An aspartate on a helix sat near the middle of this site on CutA, the divalent-cation tolerance protein of Escherichia coli. Facing it was an antibody Fv, made of a heavy chain (HC) and a light chain (LC), each numbered sequentially here. All structures and outcomes were computed, not measured, and may not reflect real binding.

Target: MLDEKSSNTASVVVLCTAPDEATAQDLAAKVLAEKLAACATLIPGATSLYYWEGKLEQEYEVQMILKTTVSHQQALLECLKSHHPYQTPELLVLPVTHGDTDYLSWLNASLR

Starting design: VH: EVTLKESGPALVKPTQTLTLTCTFSGFSLTRRSMRAGWIRQPPGKALEWLANIRQGDDKYYNPSLKNRLTISKDTSKNQVVLTMTNMDPVDTATYYCARLRVQHFDVWGQGTMVTVSS VL: DIQMTQSPSSLSASVGDRVTITCLASEDIRHDLAWYQQKPGKAPKLLIYAAAFLYSGVPSRFSGSGSGTDYTLTISSLQPEDFATYYCQQGYRTPLTFGGGTKVEIK

Predicted starting complex, target first:
Amino acid sequence: MLDEKSSNTASVVVLCTAPDEATAQDLAAKVLAEKLAACATLIPGATSLYYWEGKLEQEYEVQMILKTTVSHQQALLECLKSHHPYQTPELLVLPVTHGDTDYLSWLNASLR
Amino acid sequence: EVTLKESGPALVKPTQTLTLTCTFSGFSLTRRSMRAGWIRQPPGKALEWLANIRQGDDKYYNPSLKNRLTISKDTSKNQVVLTMTNMDPVDTATYYCARLRVQHFDVWGQGTMVTVSS
Amino acid sequence: DIQMTQSPSSLSASVGDRVTITCLASEDIRHDLAWYQQKPGKAPKLLIYAAAFLYSGVPSRFSGSGSGTDYTLTISSLQPEDFATYYCQQGYRTPLTFGGGTKVEIK
């Protein structure tokens, strides 16, 4: 049926974009120091297209990929939002359905 | 190449209200990443944070200067404005505006010296 | 408020020396620390953010380290242009607060 063993320790990936590498690094350092995320992967060179106040905008951004657990995700989202330069930043949670056992063990051990 | 320049009076009298303007060049205050702050430095003394503002109009003030500070922005002029009421000689300082990233200031204006005396 | 205590308040060193400046926070600031350089008559200039990240354009002889309450700025080989006052600043909690400064003199 459903896997009940890992409900609060289930891993998630959080997607968050930043306006530049320095901002992404600063946000990543903060959430890692608070042990709210085990890892932050920063991918520069993203081009984001969206409508803002009725106009098509184009932004160059850094894509952040943060790994944490279901039990830590709310605190991670709150920390990112409160420190993010955007008023409404990208904050999306994706469940990890499967992963390497050793990696997931390390991920859980890196959190508070 | 982002630059900031402060402008305002060099001399104010005690009890007057100080208005300082910070003009941004090379960075639009309409950008979602816009955050800015004001910091002052009395002659020969440490830096003191005053206020921050971000694009969404969230504002943060140093509580020790509570009710004396107002920070605002005028995006059409690309300016951030600080007002400080009831000036006193102890408020004599160089006033800086700076661009705020998460919790640090990466680009500073040259500063403007404000002297408060009769 | 989080108090930031810098030491020493001043130092003299020769070109080529390794210089170390310390900053103590009154409580854990979780690596949320920046270092600034200020030359006489000039605005502060960012050197280090998040305790250890070198700001763009800053020479690699500058480095930051530390955790908890204890943080360090190191200049691995002092240069004549490094004559300045150095400030730390915590960003963990408002009000944002600065250290008292460390004046570095070249001798």
């Amino acid at each position: 049926m459903l896997d009940e063993k890992s409900s609060n320790t289930a891993s998630v990936v959080v997607l968050c974009t930043a306006p530049d590498e320095a901002t992404a690094q600063d946000l990543a350092a903060k959430v890692l120091a608070e042990k709210l995320a085990a890892c932050a992967t920063l991918i520069p060179g993203a081009t984001s297209l969206y409508y803002w106040e009725g106009k098509l905008e184009q932004e160059y951004e850094v894509q952040m990929i943060l790994k944490t657990t279901v039990s830590h995700q709310q605190a991670l989202l709150e920390c990112l939002k409160s420190h993010h330069p955007y008023q409404t930043p990208e904050l999306l949670v994706l469940p990890v359905t499967h992963g390497d056992t050793d990696y997931l063990s390390w991920l859980n051990a890196s959190l508070r | 190449e982002v630059t900031l320049k402060e402008s305002g009076p060099a001399l104010v009298k005690p009890t007057q209200t100080l208005t300082l303007t910070c003009t941004f060049s090379g960075f639009s205050l309409t950008r979602r990443s816009m955050r800015a702050g004001w910091i002052r430095q009395p002659p020969g003394k440490a830096l003191e944070w005053l206020a921050n503002i971000r694009q969404g109009d969230d504002k943060y003030y140093n509580p020790s200067l509570k009710n004396r500070l107002t920070i605002s922005k005028d995006t059409s002029k690309n300016q951030v404005v600080l007002t400080m009421t009831n000036m006193d000689p102890v408020d004599t300082a160089t006033y800086y505006c700076a661009r705020l990233r998460v919790q640090h200031f990466d680009v500073w204006g040259q500063g403007t010296m404000v002297t408060v005396s009769s | 408020d989080i108090q930031m205590t810098q030491s020493p308040s001043s130092l003299s060193a020769s070109v080529g020396d390794r210089v170390t400046i310390t900053c103590l926070a009154s409580e854990d600031i979780r690596h949320d620390l920046a270092w600034y350089q200020q030359k006489p008559g000039k605005a502060p200039k960012l050197l280090i953010y998040a305790a250890a990240f070198l700001y763009s354009g800053v020479p690699s002889r500058f480095s930051g380290s530390g955790s908890g309450t204890d943080y360090t700025l190191t200049i691995s080989s002092l240069q004549p242009e490094d004559f300045a006052t150095y400030y730390c600043q915590q960003g963990y909690r408002t009000p944002l607060t600065f250290g008292g400064g460390t004046k570095v003199e070249i001798k």

The first mutant put histidine in place of HC Arg35, which rested on target Pro85, and threonine in place of HC Arg101, which paired with target Asp20. In their presence, predicted binding appeared unaffected, and the parent (the best design so far) was kept. In a shifted pose, the histidine hydrogen-bonded to the target's His84 backbone and the threonine to its Asp26, perhaps offsetting the lost salt bridge.

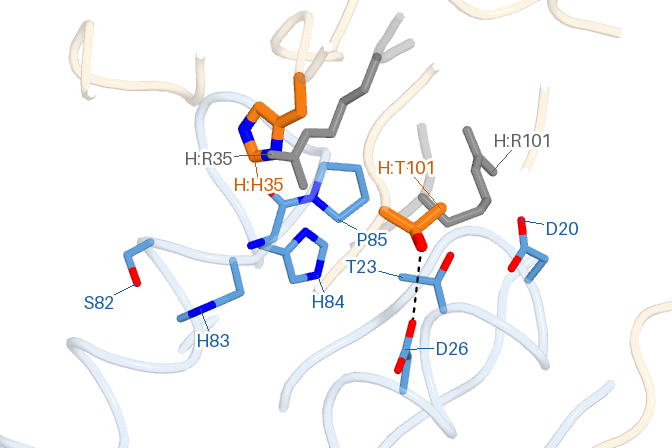
Histidine for HC Arg35 and threonine for HC Arg101, with old side chains gray, new ones orange, and target residues including Asp20, Asp26 and His84 blue. Here and below, any dashes link polar atoms that lie close in one sampled model; the discussion ignores those that don't recur across predictions.

Next came serine in place of HC Thr30 and glycine in place of HC Asp57, neither of which steadily touched CutA. The pair rendered the Fv a less potent binder in the model. No reliable pose emerged, and the old contacts offered no explanation.

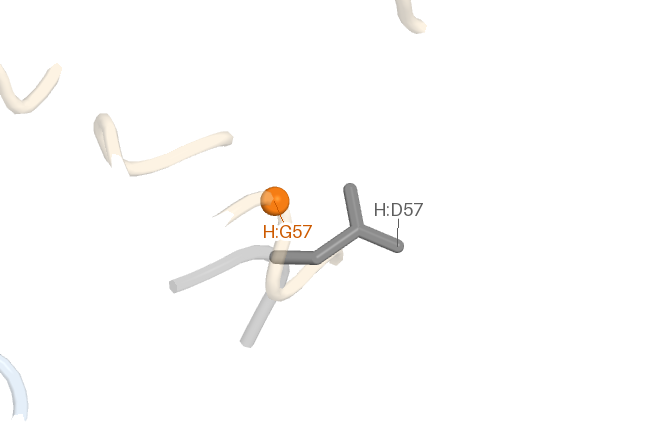
Glycine for HC Asp57, with no target residue nearby.

Histidine in place of LC Arg30, which formed a salt bridge with target Glu34, came with leucine for LC Ala52 and serine for LC Pro95, both without steady contacts. For predicted binding, the set was detrimental. Losing the bridge might have mattered, but the pose was too uncertain to blame any one substitution.

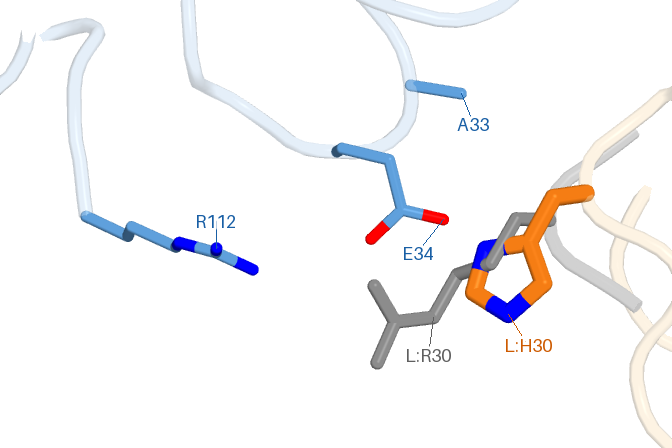
Histidine for LC Arg30, beside target Ala33, Glu34 and Arg112.

Another mutant paired histidine in place of LC Arg30, the partner of target Glu34, with aspartate for LC Thr94, which had no regular partner. With these in place, modelled binding was weaker than the parent's. The pose was again unreliable, and the two effects could not be separated.

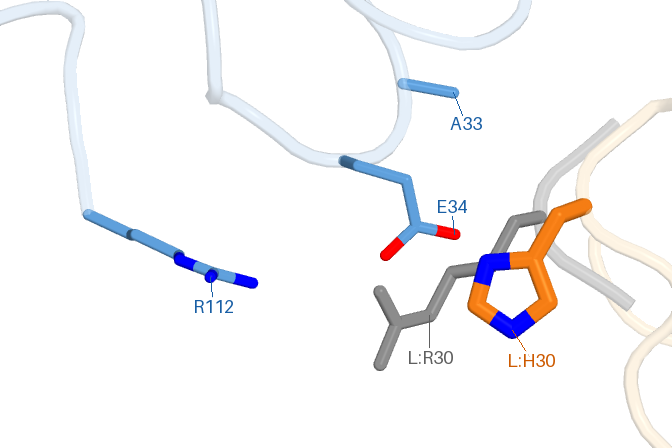
Histidine for LC Arg30, with target Ala33, Glu34 and Arg112.

Isoleucine went in place of HC Met34, which made no lasting contact, and serine in place of HC Gly56, which grazed target Gln87. Recognition was predicted to deteriorate. With no dependable structure to inspect, a change in loop shape was only a guess.

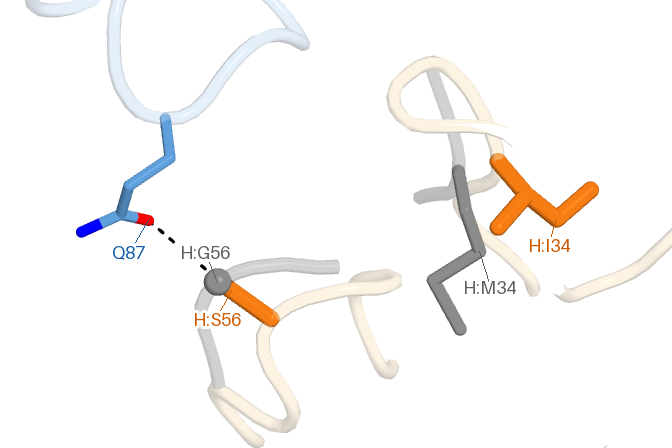
Serine for HC Gly56 and isoleucine for HC Met34, with target Gln87.

HC Val102 nestled among target Thr23, Asp26, Leu27 and His83. Isoleucine took its place, while leucines replaced the noncontacting HC Met34 and HC Arg35, the neighbour of target Pro85. Swapping these in left a weaker predicted binder. Its placement was uncertain, but the valine's niche may have had little room for a larger side chain.

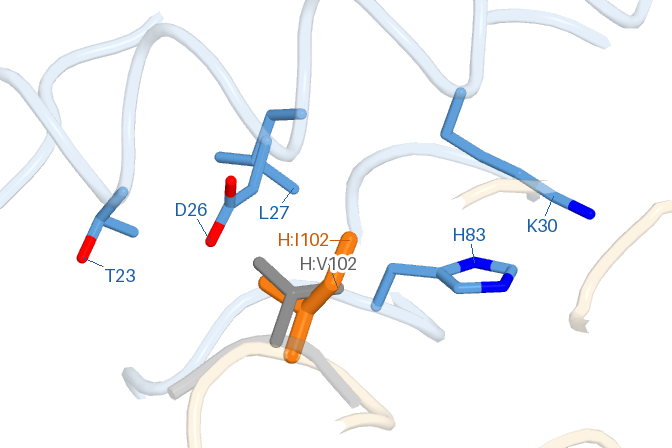
Isoleucine for HC Val102, among target Thr23, Asp26, Leu27 and His83.

HC Arg32 lay against target Tyr50 and Tyr86, hydrogen-bonded to the former and paired with target Glu61. Isoleucine replaced it, alongside tyrosine in place of LC Phe53, which leaned on target Gln25. In their presence, computed binding appeared diminished. No pose was trustworthy, though isoleucine's inability to supply the arginine's polar bonds suggested a cause.

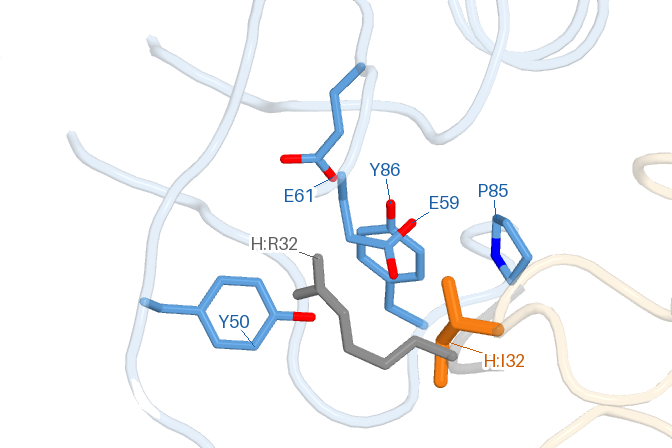
Isoleucine for HC Arg32, near target Tyr50, Glu61 and Tyr86.

Isoleucine in place of the noncontacting HC Met34 returned, now with glycine in place of HC Arg35, which touched target Pro85. The model rated this mutant about as potent a binder as the parent, which stayed. Neither new residue held a contact, and the pose shifted: HC Thr30 gained target Trp52 while HC Arg32 lost target Glu61. The long side chain at HC 35 seemed dispensable.

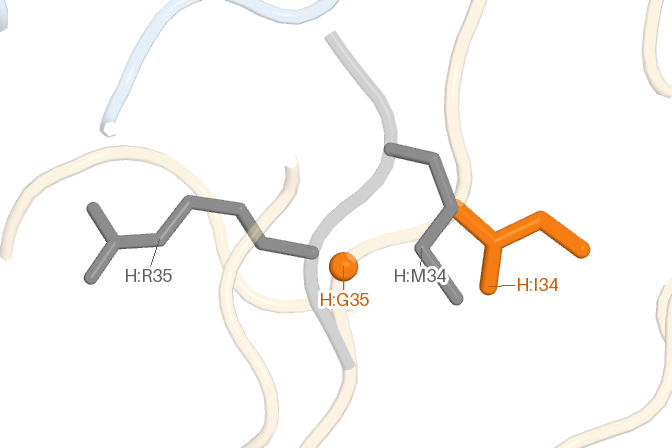
Glycine for HC Arg35 and isoleucine for HC Met34, with the old binder overlaid on the new pose.

Tryptophan went in place of HC Val102, between the target's Leu27 and His83. With it came phenylalanine for LC Tyr49, which touched target Ala22 and hydrogen-bonded to Gln25, and tyrosine for LC Phe53, also on target Gln25. As far as predicted binding went, this was detrimental. No clear pose resulted; crowding by tryptophan and loss of the LC Tyr49 hydroxyl were both plausible causes.

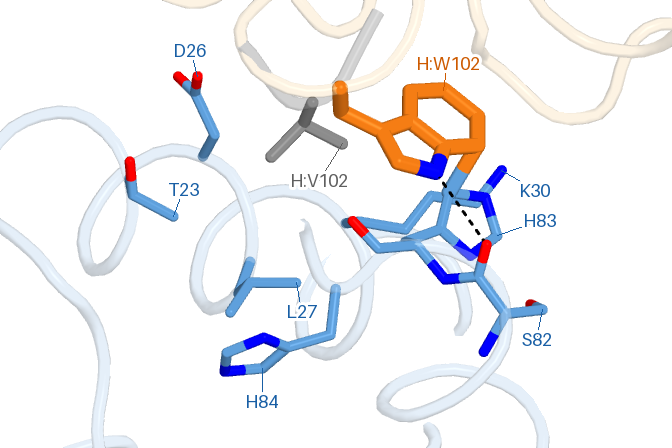
Tryptophan for HC Val102, among target Asp26, Leu27, Lys30 and His83.

Lysine in place of HC Arg35, beside target Pro85, accompanied phenylalanine in place of HC Arg54, which hydrogen-bonded to the target's His84 backbone. With both installed, binding was expected to be weaker than the parent's. The geometry was unresolved, but phenylalanine had no donor for that bond, which may have contributed.

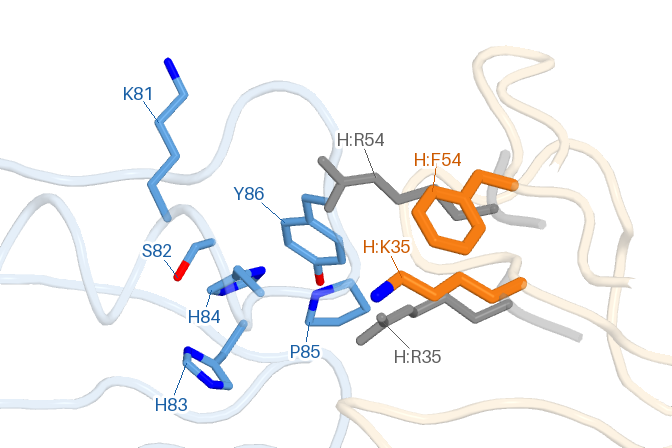
Lysine for HC Arg35 and phenylalanine for HC Arg54, near target His84 and Pro85.

Histidine in place of LC Arg30, opposite target Glu34, was then combined with leucine for LC Ala52 and arginine for LC Tyr55, neither in steady contact. Predicted recognition improved slightly, and this mutant became the parent. The histidine lay against target Glu34 and hydrogen-bonded to it, so the salt bridge was apparently replaceable. The other new residues made no lasting contact, leaving it unclear why this combination fared better than the earlier ones containing LC His30.

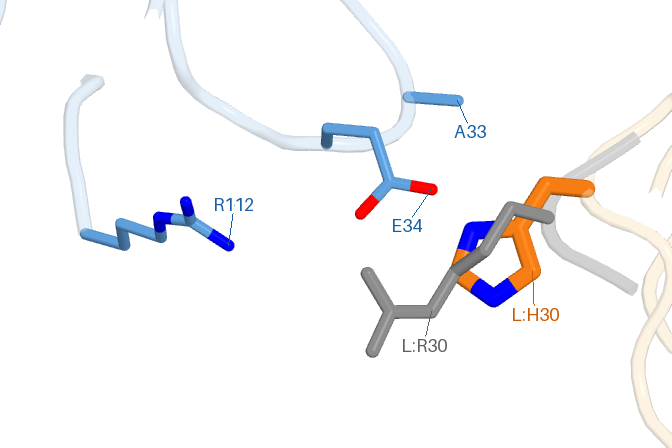
Histidine for LC Arg30, next to target Ala33, Glu34 and Arg112.

Glutamate went in place of HC Arg35, on target Pro85, with alanine for HC Gly56, which brushed target Gln87, and glycine for the noncontacting HC Asp57. These swaps left the Fv a weaker binder in the model, without a settled pose. The charge reversal could have been responsible, but so could either loop substitution.

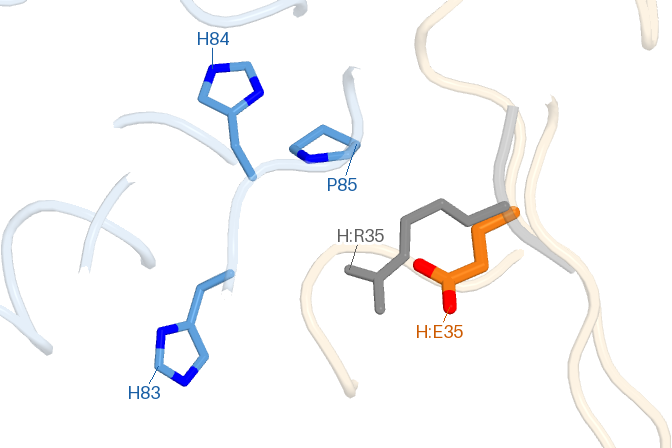
Glutamate for HC Arg35, near target His83, His84 and Pro85.

Tyrosine in place of HC Gln55 and serine in place of LC Pro95 altered positions with no steady hold on CutA. In their presence, predicted binding appeared greatly enhanced, and both were carried forward. Neither new residue gripped the target, but the pose moved. HC Arg101 left target Asp20 for a salt bridge with Asp26, also lying against target Ala22 and hydrogen-bonding to its backbone, while HC Arg54 lost its bond to target His84. The gain was probably indirect, perhaps through loop shape, and could not be assigned to either substitution alone.

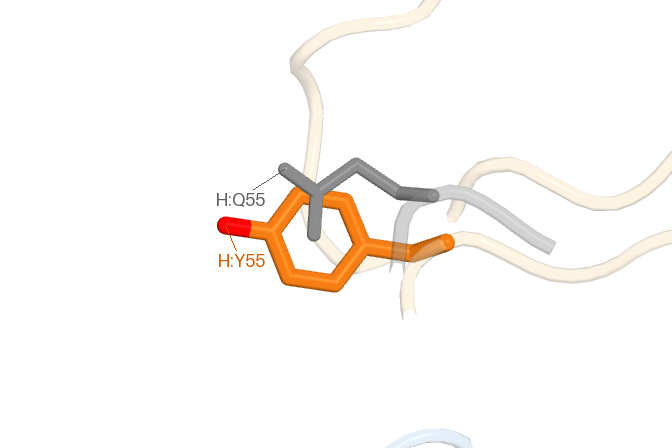
Tyrosine for HC Gln55, with the old binder overlaid on the new pose.

Tryptophan then went in place of LC Ile29, which skimmed target Lys30, and arginine in place of LC Ala50, which sat against target Ala29. Together they rendered the Fv a far less potent predicted binder. No credible pose emerged; both newcomers were bulkier and may have kept the LC off the helix.

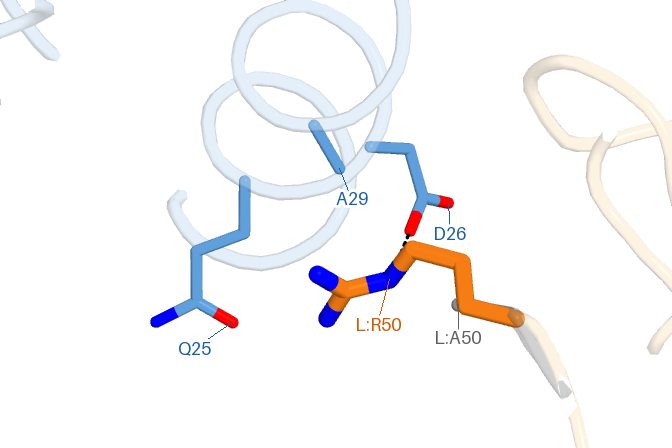
Arginine for LC Ala50, near target Gln25, Asp26 and Ala29, with the old binder overlaid on the new pose.

Histidine in place of HC Arg35, by now only brushing target His83, His84 and Pro85, came with tyrosine in place of LC His31, which touched target Ala33 and hydrogen-bonded to Glu34. For modelled binding, this was severely detrimental, and the pose was indeterminate. Since histidine at HC 35 had been tolerated in another setting, suspicion fell on the loss of LC His31.

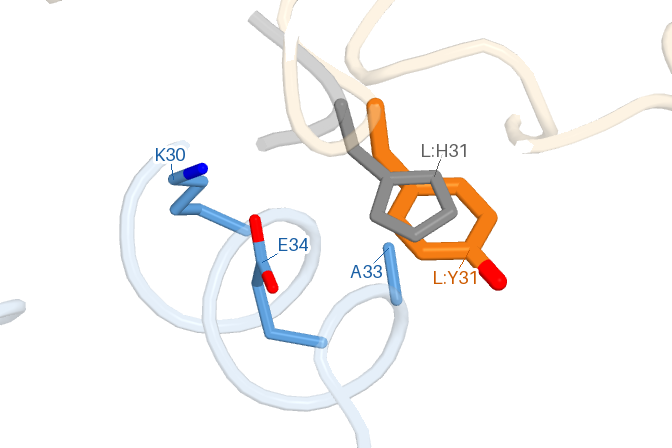
Tyrosine for LC His31, beside target Lys30, Ala33 and Glu34.

Serine in place of HC Thr30, which had no steady partner, joined glutamine in place of HC Arg35, at the fringe of target His83, His84 and Pro85. With these in place, predicted binding was slightly stronger, and the mutant became the parent. The serine held no contact and the glutamine only grazed target Pro85, so the contacts did not explain the gain.

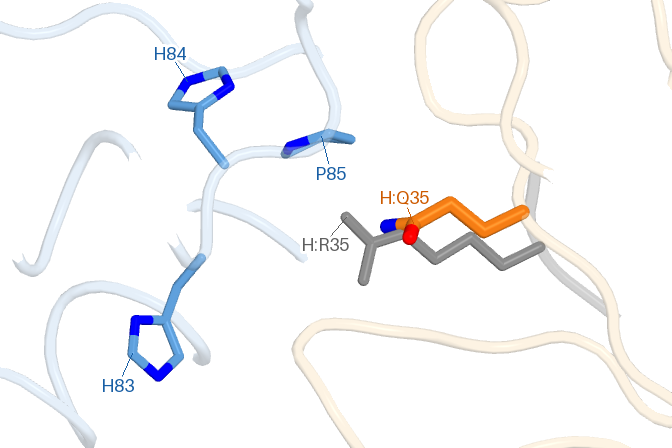
Glutamine for HC Arg35, near target His83, His84 and Pro85.

Asparagine went in place of HC Arg32, which engaged target Tyr50 and Tyr86, threonine in place of HC Gly56, near target Gln87, and leucine in place of HC Val102, on target Asp26, Leu27 and His83. Recognition was expected to deteriorate. The asparagine merely brushed target Pro85, the threonine held nothing, and both the leucine and LC Asp32 lost interactions with target His83. Asparagine was probably too short and leucine a poorer fit, despite contacts gained elsewhere.

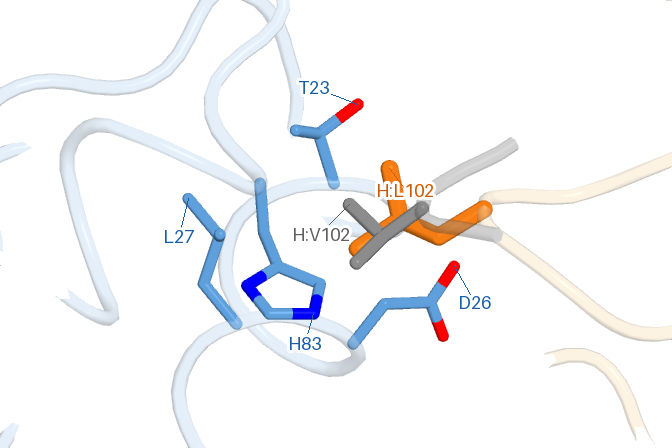
Leucine for HC Val102, among target Thr23, Asp26, Leu27 and His83.

Serine in place of LC Arg93 and glycine in place of LC Thr94 trimmed residues without regular target contacts. Swapping them in left an about equally good predicted binder, and the parent was retained. HC Arg32 regained its bridge to target Glu61, but the new residues stayed off the target, which may be why little changed.

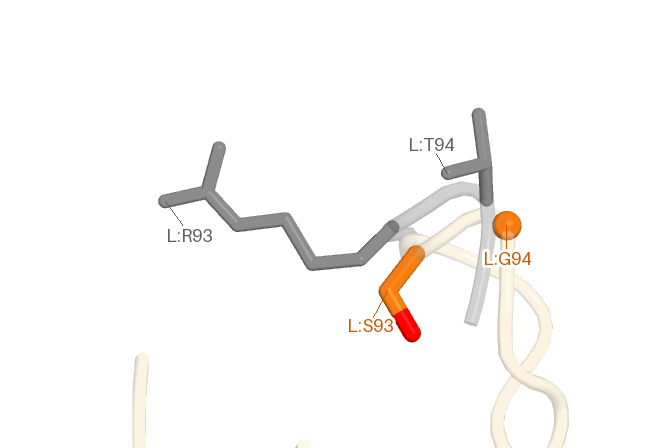
Serine for LC Arg93 and glycine for LC Thr94, with no target residue nearby.

The best design carried HC Ser30, Gln35 and Tyr55 with LC His30, Leu52, Arg55 and Ser95. It was predicted to bind far better than the start, with moderate confidence in its interface.

Final design: VH: EVTLKESGPALVKPTQTLTLTCTFSGFSLSRRSMQAGWIRQPPGKALEWLANIRYGDDKYYNPSLKNRLTISKDTSKNQVVLTMTNMDPVDTATYYCARLRVQHFDVWGQGTMVTVSS VL: DIQMTQSPSSLSASVGDRVTITCLASEDIHHDLAWYQQKPGKAPKLLIYAALFLRSGVPSRFSGSGSGTDYTLTISSLQPEDFATYYCQQGYRTSLTFGGGTKVEIK

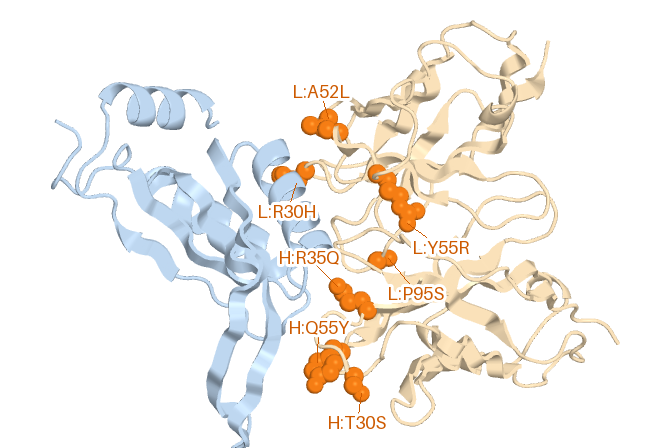
The final complex, with the target pale blue, the binder pale orange and the changed side chains as orange spheres.

The predictions favored a binder that lay closely along CutA's helix. That meant a long, positive side chain at HC 101 for target Asp26, a compact valine at HC 102 against target Leu27 and His83, and an acid at LC 32 for target Lys30. Hydrogen-bonding histidines at LC 30 and 31 suited target Glu34, while a small LC Ala50 and aromatic LC Tyr49 and Phe53 covered target Ala29. Beyond the helix, arginine at HC 32 reached target Tyr50 and Tyr86, and HC Arg54 again bonded to the target's His84 backbone in the final model.

The predictions disfavored mutants with extra bulk at HC 102, HC 56 or LC 29 and 50, and those replacing HC Arg32, HC Arg54 or LC His31, though none of these changes was tested alone. Positions outside the interface also deserved attention, since the largest predicted gain came from substitutions that made no steady contact themselves.